# Nanobody edits against a Sel1 repeat protein

The target is a Sel1 repeat-containing protein from *Bradyrhizobium erythrophlei*.

Target sequence: MYALGRGVTQNYQEALKLYRLAGAQGNRDALSSIGNLYAMGKGVTRDDNEALKWFRLSAAQGNAHGEHGLGNKYASGTGVGKDIVRAYMWYSLAVAQGNSTSVTSRDYSAAEMTVAQIAQAKAMAAKCKASNYKDCG

Starting nanobody, numbered sequentially along the chain: QVQLVESGGGLVQAGGSLRLSCAASGSDFSLAVMGWYRQAPGKQRELVATISSRGRTKYADSVKGRFTISRDNAKNTVYLQMNSLKPEDTAVYYCRHWQLRDDIVYTYWGQGTQVTVSS

Predicted structure:
């Protein structure tokens, strides 16, 4: 009988319940936290499509953690087709809100991009922000 | 765990050349983005050059035409060839590695190697 694995899984399942409650009360970070649990398969079976759904909900409310998570999905192509321009765009929005982890991810993306692609991503980020996250491509 | 070991730093006269090397272990180097940064005394660390996994290179304006970044994936090594060195190139040079793993971009730094350019 090996109880450690069951205890860790149960802790994540309880975290998911708490995040769902907090999300229902308008906690935008809870939405991105749900996305992370699905992306990692913690407390739930890994599901990149479900993770993407929660990251999009969080990002649509301008949440930096949701923007970072959505950027990760476009950078890796998990749940969506790989799109480094969109990854850069979402990371840039998160950086503008002080998400320092997104600086590293944006730098990685930039190294893979042309000058024209970076300009496109910056223009897309500006349009997304100006539309209050209604028009993000 | 990714480990980075820089070598090739030292003292050189203005106008001279140095070649820095950074050997990486603990990752799939062929998929990594590699870079060189430098930090002069009293200044912030600044980007010098990057090379993508596909070989795309980018340079800071202050080093364009004088420095060349390259990679040898068979040896898990990135290089910085520094020509026409100036006293203002004096700094600690750091190797940087970005690794995408499980949807997360990790970054790692070397310990740095001193380059001193005397007039």
């Amino acid at each position: 009988m090996y109880a450690l694995g069951r205890g860790v899984t149960q802790n994540y399942q309880e975290a998911l319940k708490l995040y769902r409650l907090a999300g229902a009360q308008g906690n935008r970070d809870a939405l991105s936290s749900i996305g992370n649990l699905y992306a990692m398969g913690k407390g739930v079976t890994r599901d990149d499509n479900e993770a993407l759904k929660w990251f999009r909900l969080s990002a649509a409310q301008g949440n930096a953690h949701g923007e970072h998570g959505l950027g990760n999905k476009y950078a890796s192509g998990t749940g969506v087709g790989k799109d480094i321009v969109r990854a850069y765009m979402w990371y840039s929005l998160a950086v503008a809100q002080g998400n320092s982890t997104s600086v590293t991810s944006r730098d990685y993306s930039a190294a893979e991009m042309t000058v024209a692609q970076i300009a496109q991503a910056k223009a897309m980020a500006a349009k997304c922000k100006a539309s209050n996250y209604k028009d993000c491509g | 765990q990714v480990q980075l070991v820089e070598s090739g730093g030292g003292l050189v006269q203005a106008g001279g050349s140095l070649r820095l090397s950074c050997a990486a272990s603990g990752s799939d180097f062929s998929l990594a983005v590699m870079g060189w940064y430098r930090q002069a005394p009293g200044k912030q660390r600044e980007l010098v050059a990057t090379i993508s996994s596909r070989g795309r290179t980018k340079y800071a304006d202050s080093v364009k035409g004088r420095f060349t970044i390259s990679r040898d994936n068979a040896k898990n090594t990135v290089y910085l060839q520094m020509n026409s060195l100036k006293p203002e190139d004096t700094a600690v040079y750091y190797c940087r590695h970005w690794q995408l793993r499980d949807d997360i971009v990790y970054t790692y730094w070397g310990q740095g190697t001193q380059v001193t350019v005397s007039s």

All structures and effects here are predictions from a model, and real binding may differ.

## Mutant 1: Ser52Tyr

Ser52, in the binder's CDR2, just grazes target Ala111 and Glu112. Against the starting design, our first baseline, Ser52Tyr is predicted to bind far more weakly. The model cannot place the mutant reliably, perhaps because there is no room for an aromatic ring here.

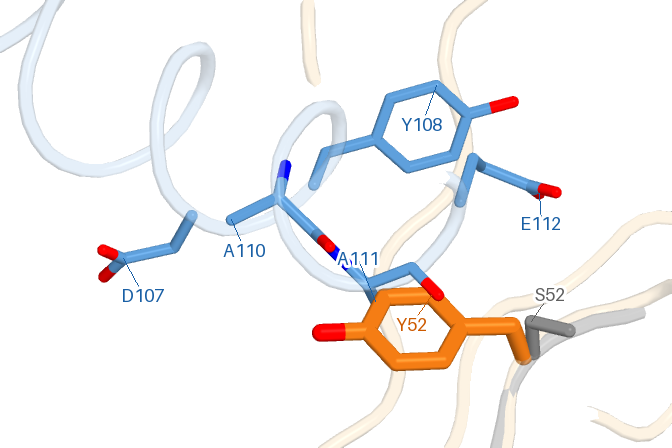
Ser52Tyr laid onto the baseline pose near target Ala111 and Glu112, with the old side chain gray, the new one orange and target residues blue. The close-ups each come from a single predicted structure, whose polar contacts are dashed; the discussion ignores those that don't recur across predictions.

## Mutant 2: Thr107Ser

Thr107 in CDR3 rests against target Thr104. The predicted effect of Thr107Ser, judged against the baseline, is an improvement, and the edit is carried forward. Serine keeps the hydroxyl, drops the methyl and now only brushes that threonine. The contacts alone don't explain the gain.

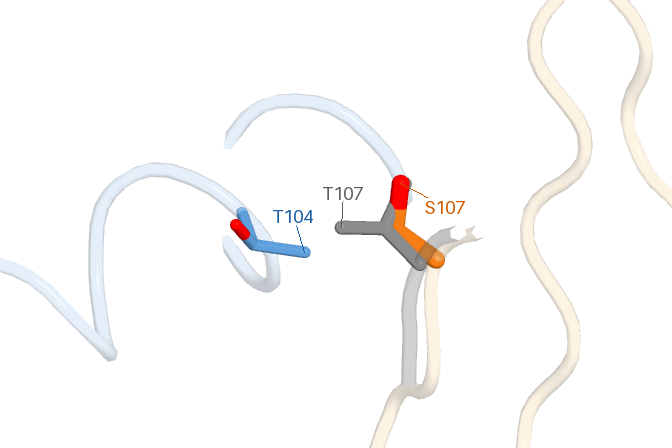
Thr107Ser beside target Thr104.

## Mutant 3: Thr50Arg+Asp103Asn

Thr50 in CDR2 scarcely reaches target Ala111. Asp103 in CDR3 forms a salt bridge with target Lys73 and hydrogen bonds to Ser76 and Thr78, despite the target's like-charged Asp48 nearby. Consider Thr50Arg+Asp103Asn, which is expected to worsen binding greatly.

Arg50 lies against target Ala111, and Asn103 keeps the Ser76 bond but loses the salt bridge and the Thr78 bond. Binder Ser52 and Ser53 gain contacts, while binder Lys58 loses its hydrogen bonds to the target backbone. Either the missing charge or a disturbed CDR2 could be responsible.

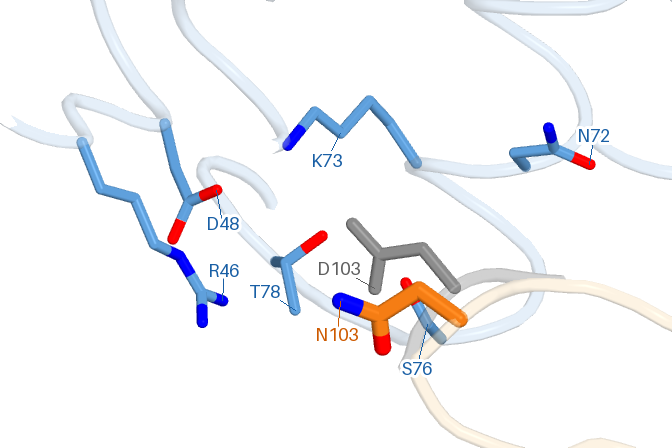
Asp103Asn among target Asp48, Lys73, Ser76 and Thr78.

## Mutant 4: Val33Ile

Val33 in CDR1 sits against target Tyr108. Predicted affinity for Val33Ile shows a steep decline from the baseline. Isoleucine keeps that contact and also reaches target Ala111 and Glu112, so the extra methyl may be crowding the helix more than filling a gap.

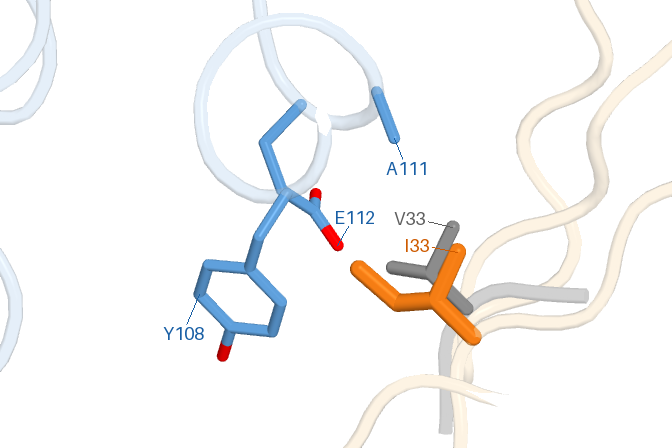
Val33Ile with target Tyr108, Ala111 and Glu112.

## Mutant 5: Arg56Lys

Arg56 in CDR2 leans on target Glu112. Under Arg56Lys, the modelled interface becomes weaker. Lysine keeps both the positive charge and the contact, leaving no obvious cause, though arginine's broad guanidinium group may suit this surface better.

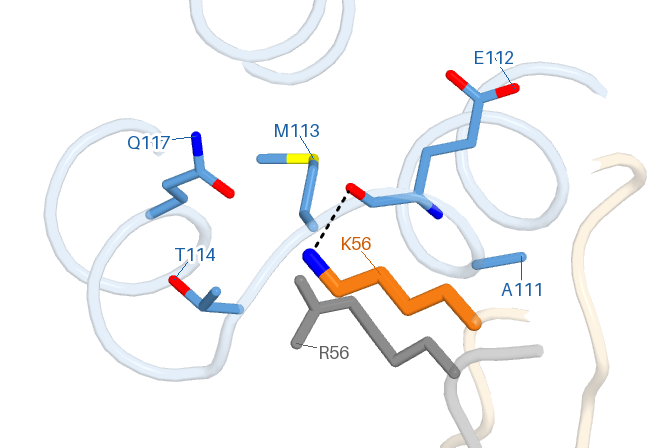
Arg56Lys near target Glu112, Met113 and Thr114.

## Mutant 6: Arg96Lys+Asp103Glu

Arg96 in CDR3 makes a salt bridge with target Asp107 and a hydrogen bond to target Thr104, while binder Asp103 holds target Lys73, Ser76 and Thr78. From what the model says, Arg96Lys+Asp103Glu likely diminishes binding.

Lys96 finds no lasting partner. Glu103 pairs with target Arg46 as well as Lys73, but gives up the Ser76 bond. Both charges are conserved, so reach and geometry probably matter, although we can't separate the two edits.

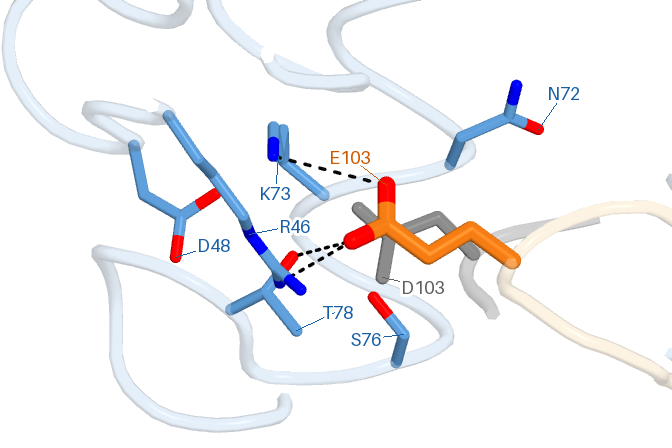
Asp103Glu among target Arg46, Lys73, Ser76 and Thr78.

## Mutant 7: Val105Gln

Val105 in CDR3 nestles against target Thr104, Ser105 and Tyr108. Compared with the baseline, Val105Gln is predicted to be far weaker. No trustworthy pose emerges. A long polar side chain is plausibly a poor substitute for a compact hydrophobic one beside the tyrosine ring.

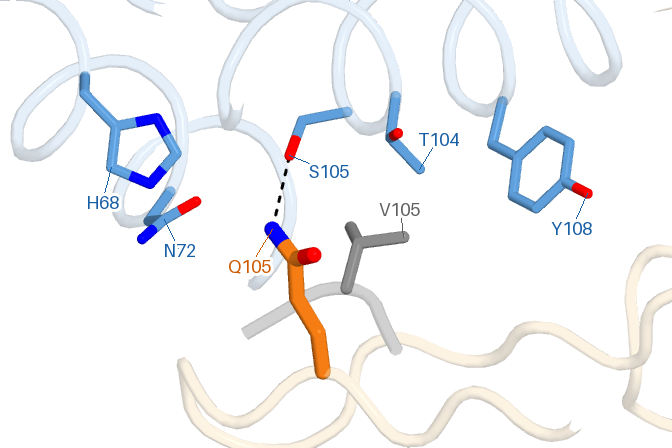
Val105Gln with target Thr104, Ser105 and Tyr108.

## Mutant 8: Lys58Ala+Asp103Leu

Lys58 in CDR2 hydrogen bonds to the backbone of target Ala110 and Met113, where a helix ends. Binder Asp103 has its polar contacts with target Lys73, Ser76 and Thr78. The computed effect of Lys58Ala+Asp103Leu on binding is a large reduction. The model settles on no convincing complex. Neither new side chain can hydrogen bond, so the mutant presumably sheds both attachments at once.

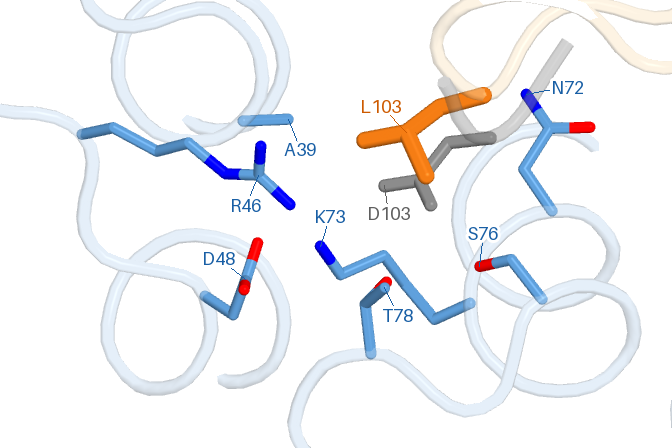
Asp103Leu among target Asp48, Lys73, Ser76 and Thr78.

## Mutant 9: Ser53Leu

Ser53 in CDR2 makes only glancing contact with target Glu112. Here we have Ser53Leu, which tends to leave predicted binding alone, so the baseline stands. Leucine merely skims target Tyr108 and Glu112, suggesting a position with spare room but little to grip.

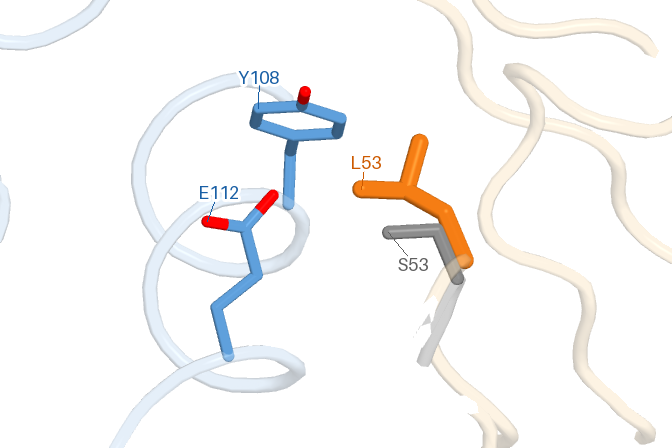
Ser53Leu near target Tyr108 and Glu112.

## Mutant 10: Arg54Gly

Arg54, next along CDR2, also hardly meets target Glu112. Expected affinity for Arg54Gly shows no real departure from the baseline, and the edit is not kept. Glycine makes no persistent contact, and the arginine was probably contributing little.

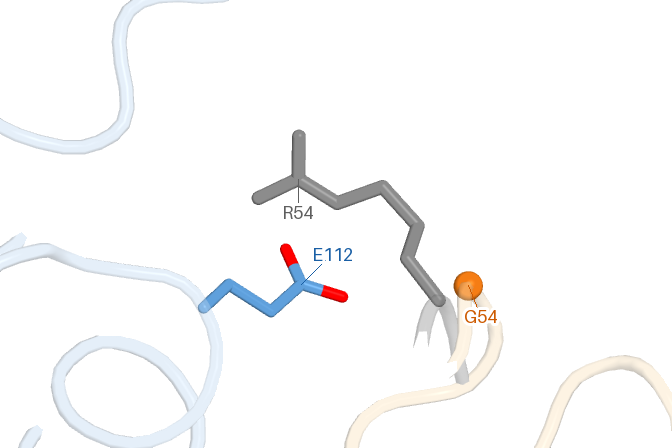
Arg54Gly near target Glu112.

## Mutant 11: Arg56Gln+Ser107Asn

Binder Arg56 lies against target Glu112, and binder Ser107 lightly touches target Thr104. Under Arg56Gln+Ser107Asn, the interface is predicted to become much weaker. There is no dependable pose to inspect. Losing the arginine and enlarging residue 107 are both plausible causes, given mutants 5 and 2.

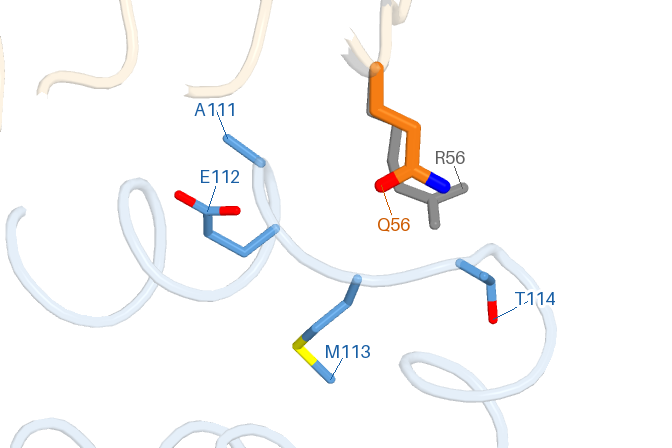
Arg56Gln laid onto the baseline pose near target Glu112 and Thr114.

## Mutant 12: Val33Ala

Back in CDR1, Val33 contacts target Tyr108. According to the model, Val33Ala likely enhances binding, and it joins Thr107Ser in the baseline.

Ala33 now meets target Glu112, and CDR2 engages more closely: Thr50 presses on target Ala111, Ser52 rests on Glu112, and Ser53 gains a backbone hydrogen bond with that glutamate. Binder Arg96 loses its bond to target Thr104. Taken with the isoleucine result, this suggests that a small residue at 33 lets the neighbouring loop settle onto the helix.

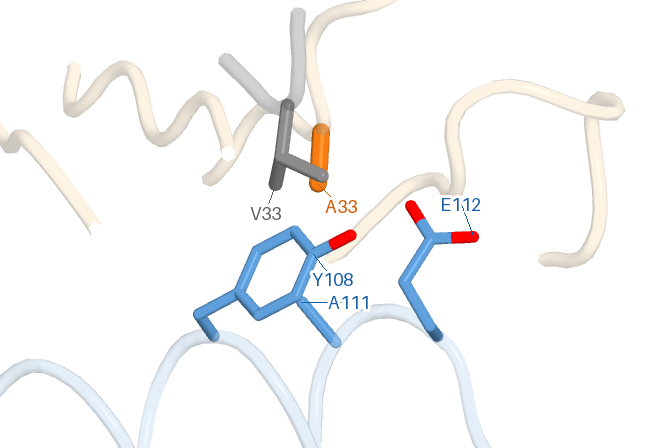
Val33Ala with target Tyr108, Ala111 and Glu112.

## Mutant 13: Ser52Tyr+Arg56Trp

In the new baseline's CDR2, Ser52 contacts target Glu112 and Arg56 lies on target Thr114. Set against this, Ser52Tyr+Arg56Trp is predicted to bind far more weakly. Its placement is too uncertain to read contacts from. The tyrosine alone fared similarly in mutant 1 and could account for this, so we learn little about tryptophan.

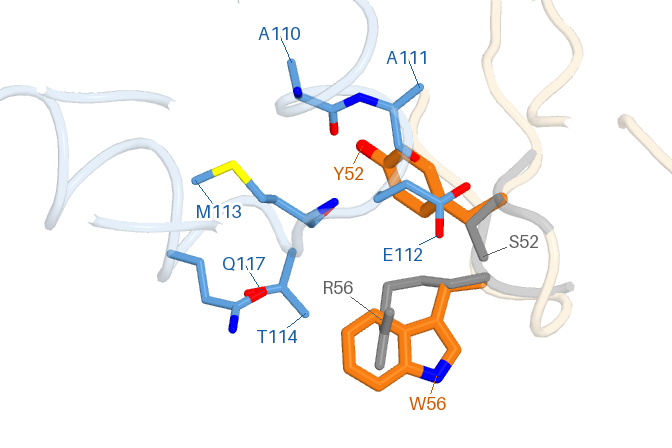
Ser52Tyr+Arg56Trp laid onto the baseline pose near target Ala111, Glu112 and Thr114.

## Mutant 14: Asp103Leu

Binder Asp103 still pairs with target Lys73 and hydrogen bonds to Ser76 and Thr78. The predicted effect of Asp103Leu by itself is a large reduction in binding. Leucine manages only to rest on target Thr78. Those polar bonds appear to be worth much more than any relief from repulsion by target Asp48.

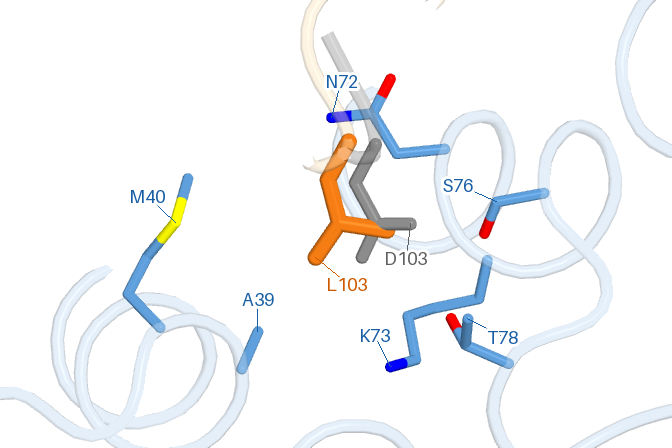
Asp103Leu with target Lys73, Ser76 and Thr78.

## Mutant 15: Asp103Pro

The same CDR3 aspartate, bonded to target Lys73, Ser76 and Thr78, now becomes proline. Asp103Pro tends to worsen modelled binding severely. Proline only grazes target Asn72. Binder Asp102 picks up a hydrogen bond to target Ser76, apparently too little to replace the lost network, and proline may also constrain the loop.

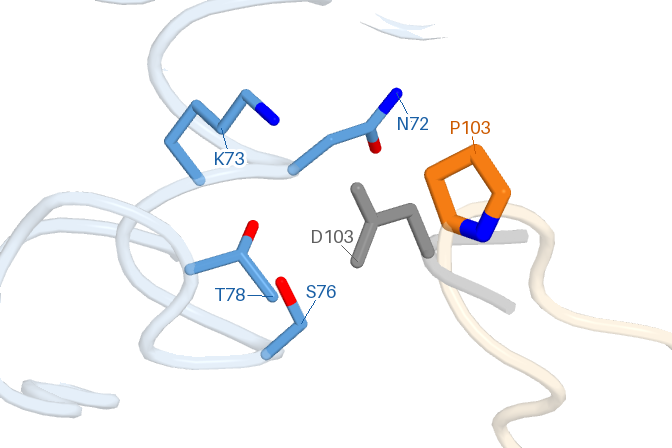
Asp103Pro with target Asn72, Lys73, Ser76 and Thr78.

## Mutant 16: Asp102Gly+Ile104Thr

Binder Asp102 and Ile104 flank Asp103 in CDR3, and neither touches the target consistently. Predicted affinity for Asp102Gly+Ile104Thr improves on the baseline, and both edits are kept.

Gly102 just brushes target Ser76, and the binder's new Thr104 has no stable partner, so direct contacts don't account for the gain. The loop may present Asp103 more comfortably, or benefit from carrying less negative charge, but neither edit can be credited alone.

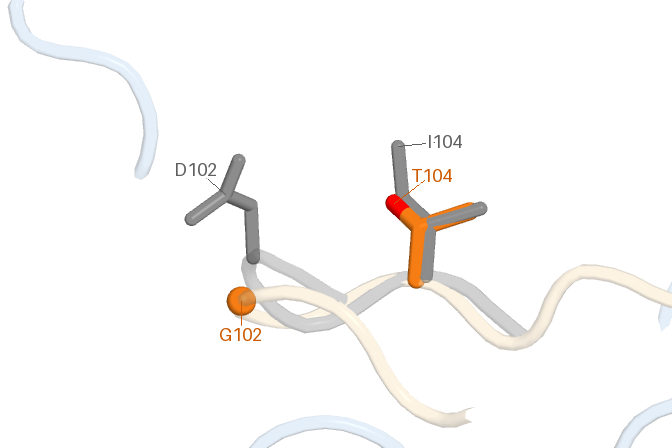
Asp102Gly+Ile104Thr, with no target residue close enough to draw.

## What this target wants

The best design carries Val33Ala+Asp102Gly+Ile104Thr+Thr107Ser. It is predicted to bind far better than the start, with a confidently modelled interface.

Final sequence: QVQLVESGGGLVQAGGSLRLSCAASGSDFSLAAMGWYRQAPGKQRELVATISSRGRTKYADSVKGRFTISRDNAKNTVYLQMNSLKPEDTAVYYCRHWQLRGDTVYSYWGQGTQVTVSS

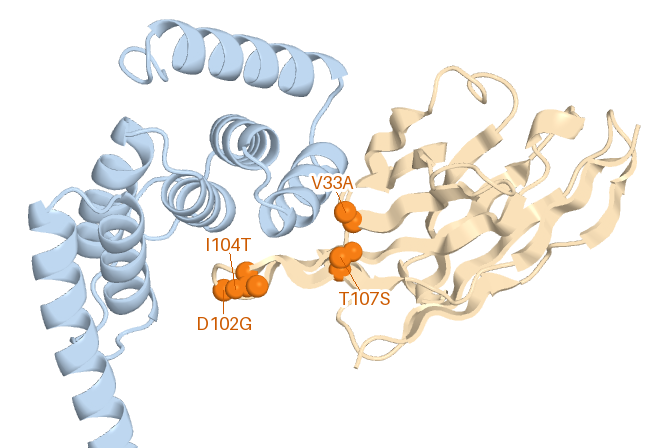
The final complex, with the target pale blue, the binder pale orange and side chains that differ from the start as orange spheres.

In CDR3, the predictions favor aspartate at 103, facing target Lys73, Ser76 and Thr78, and a compact hydrophobe such as valine at 105. Binder Trp98 and Leu100, never edited, join that valine around target Tyr108. Binder Arg96 pairs with target Asp107, and binder Lys58 grips the backbone of target Ala110 and Met113. Both look worth keeping, though each is changed only alongside residue 103.

Near target Ala111 and Glu112, the predictions favor small binder residues, alanine at 33 and serine at 52. They also prefer arginine at binder position 56 and serine at 107, along with glycine at 102 and threonine at 104 as a pair, while 53 and 54 tolerate the edits tried. They argue against added bulk at 33 or 52, a long polar side chain at 105, and giving up the carboxylate at 103.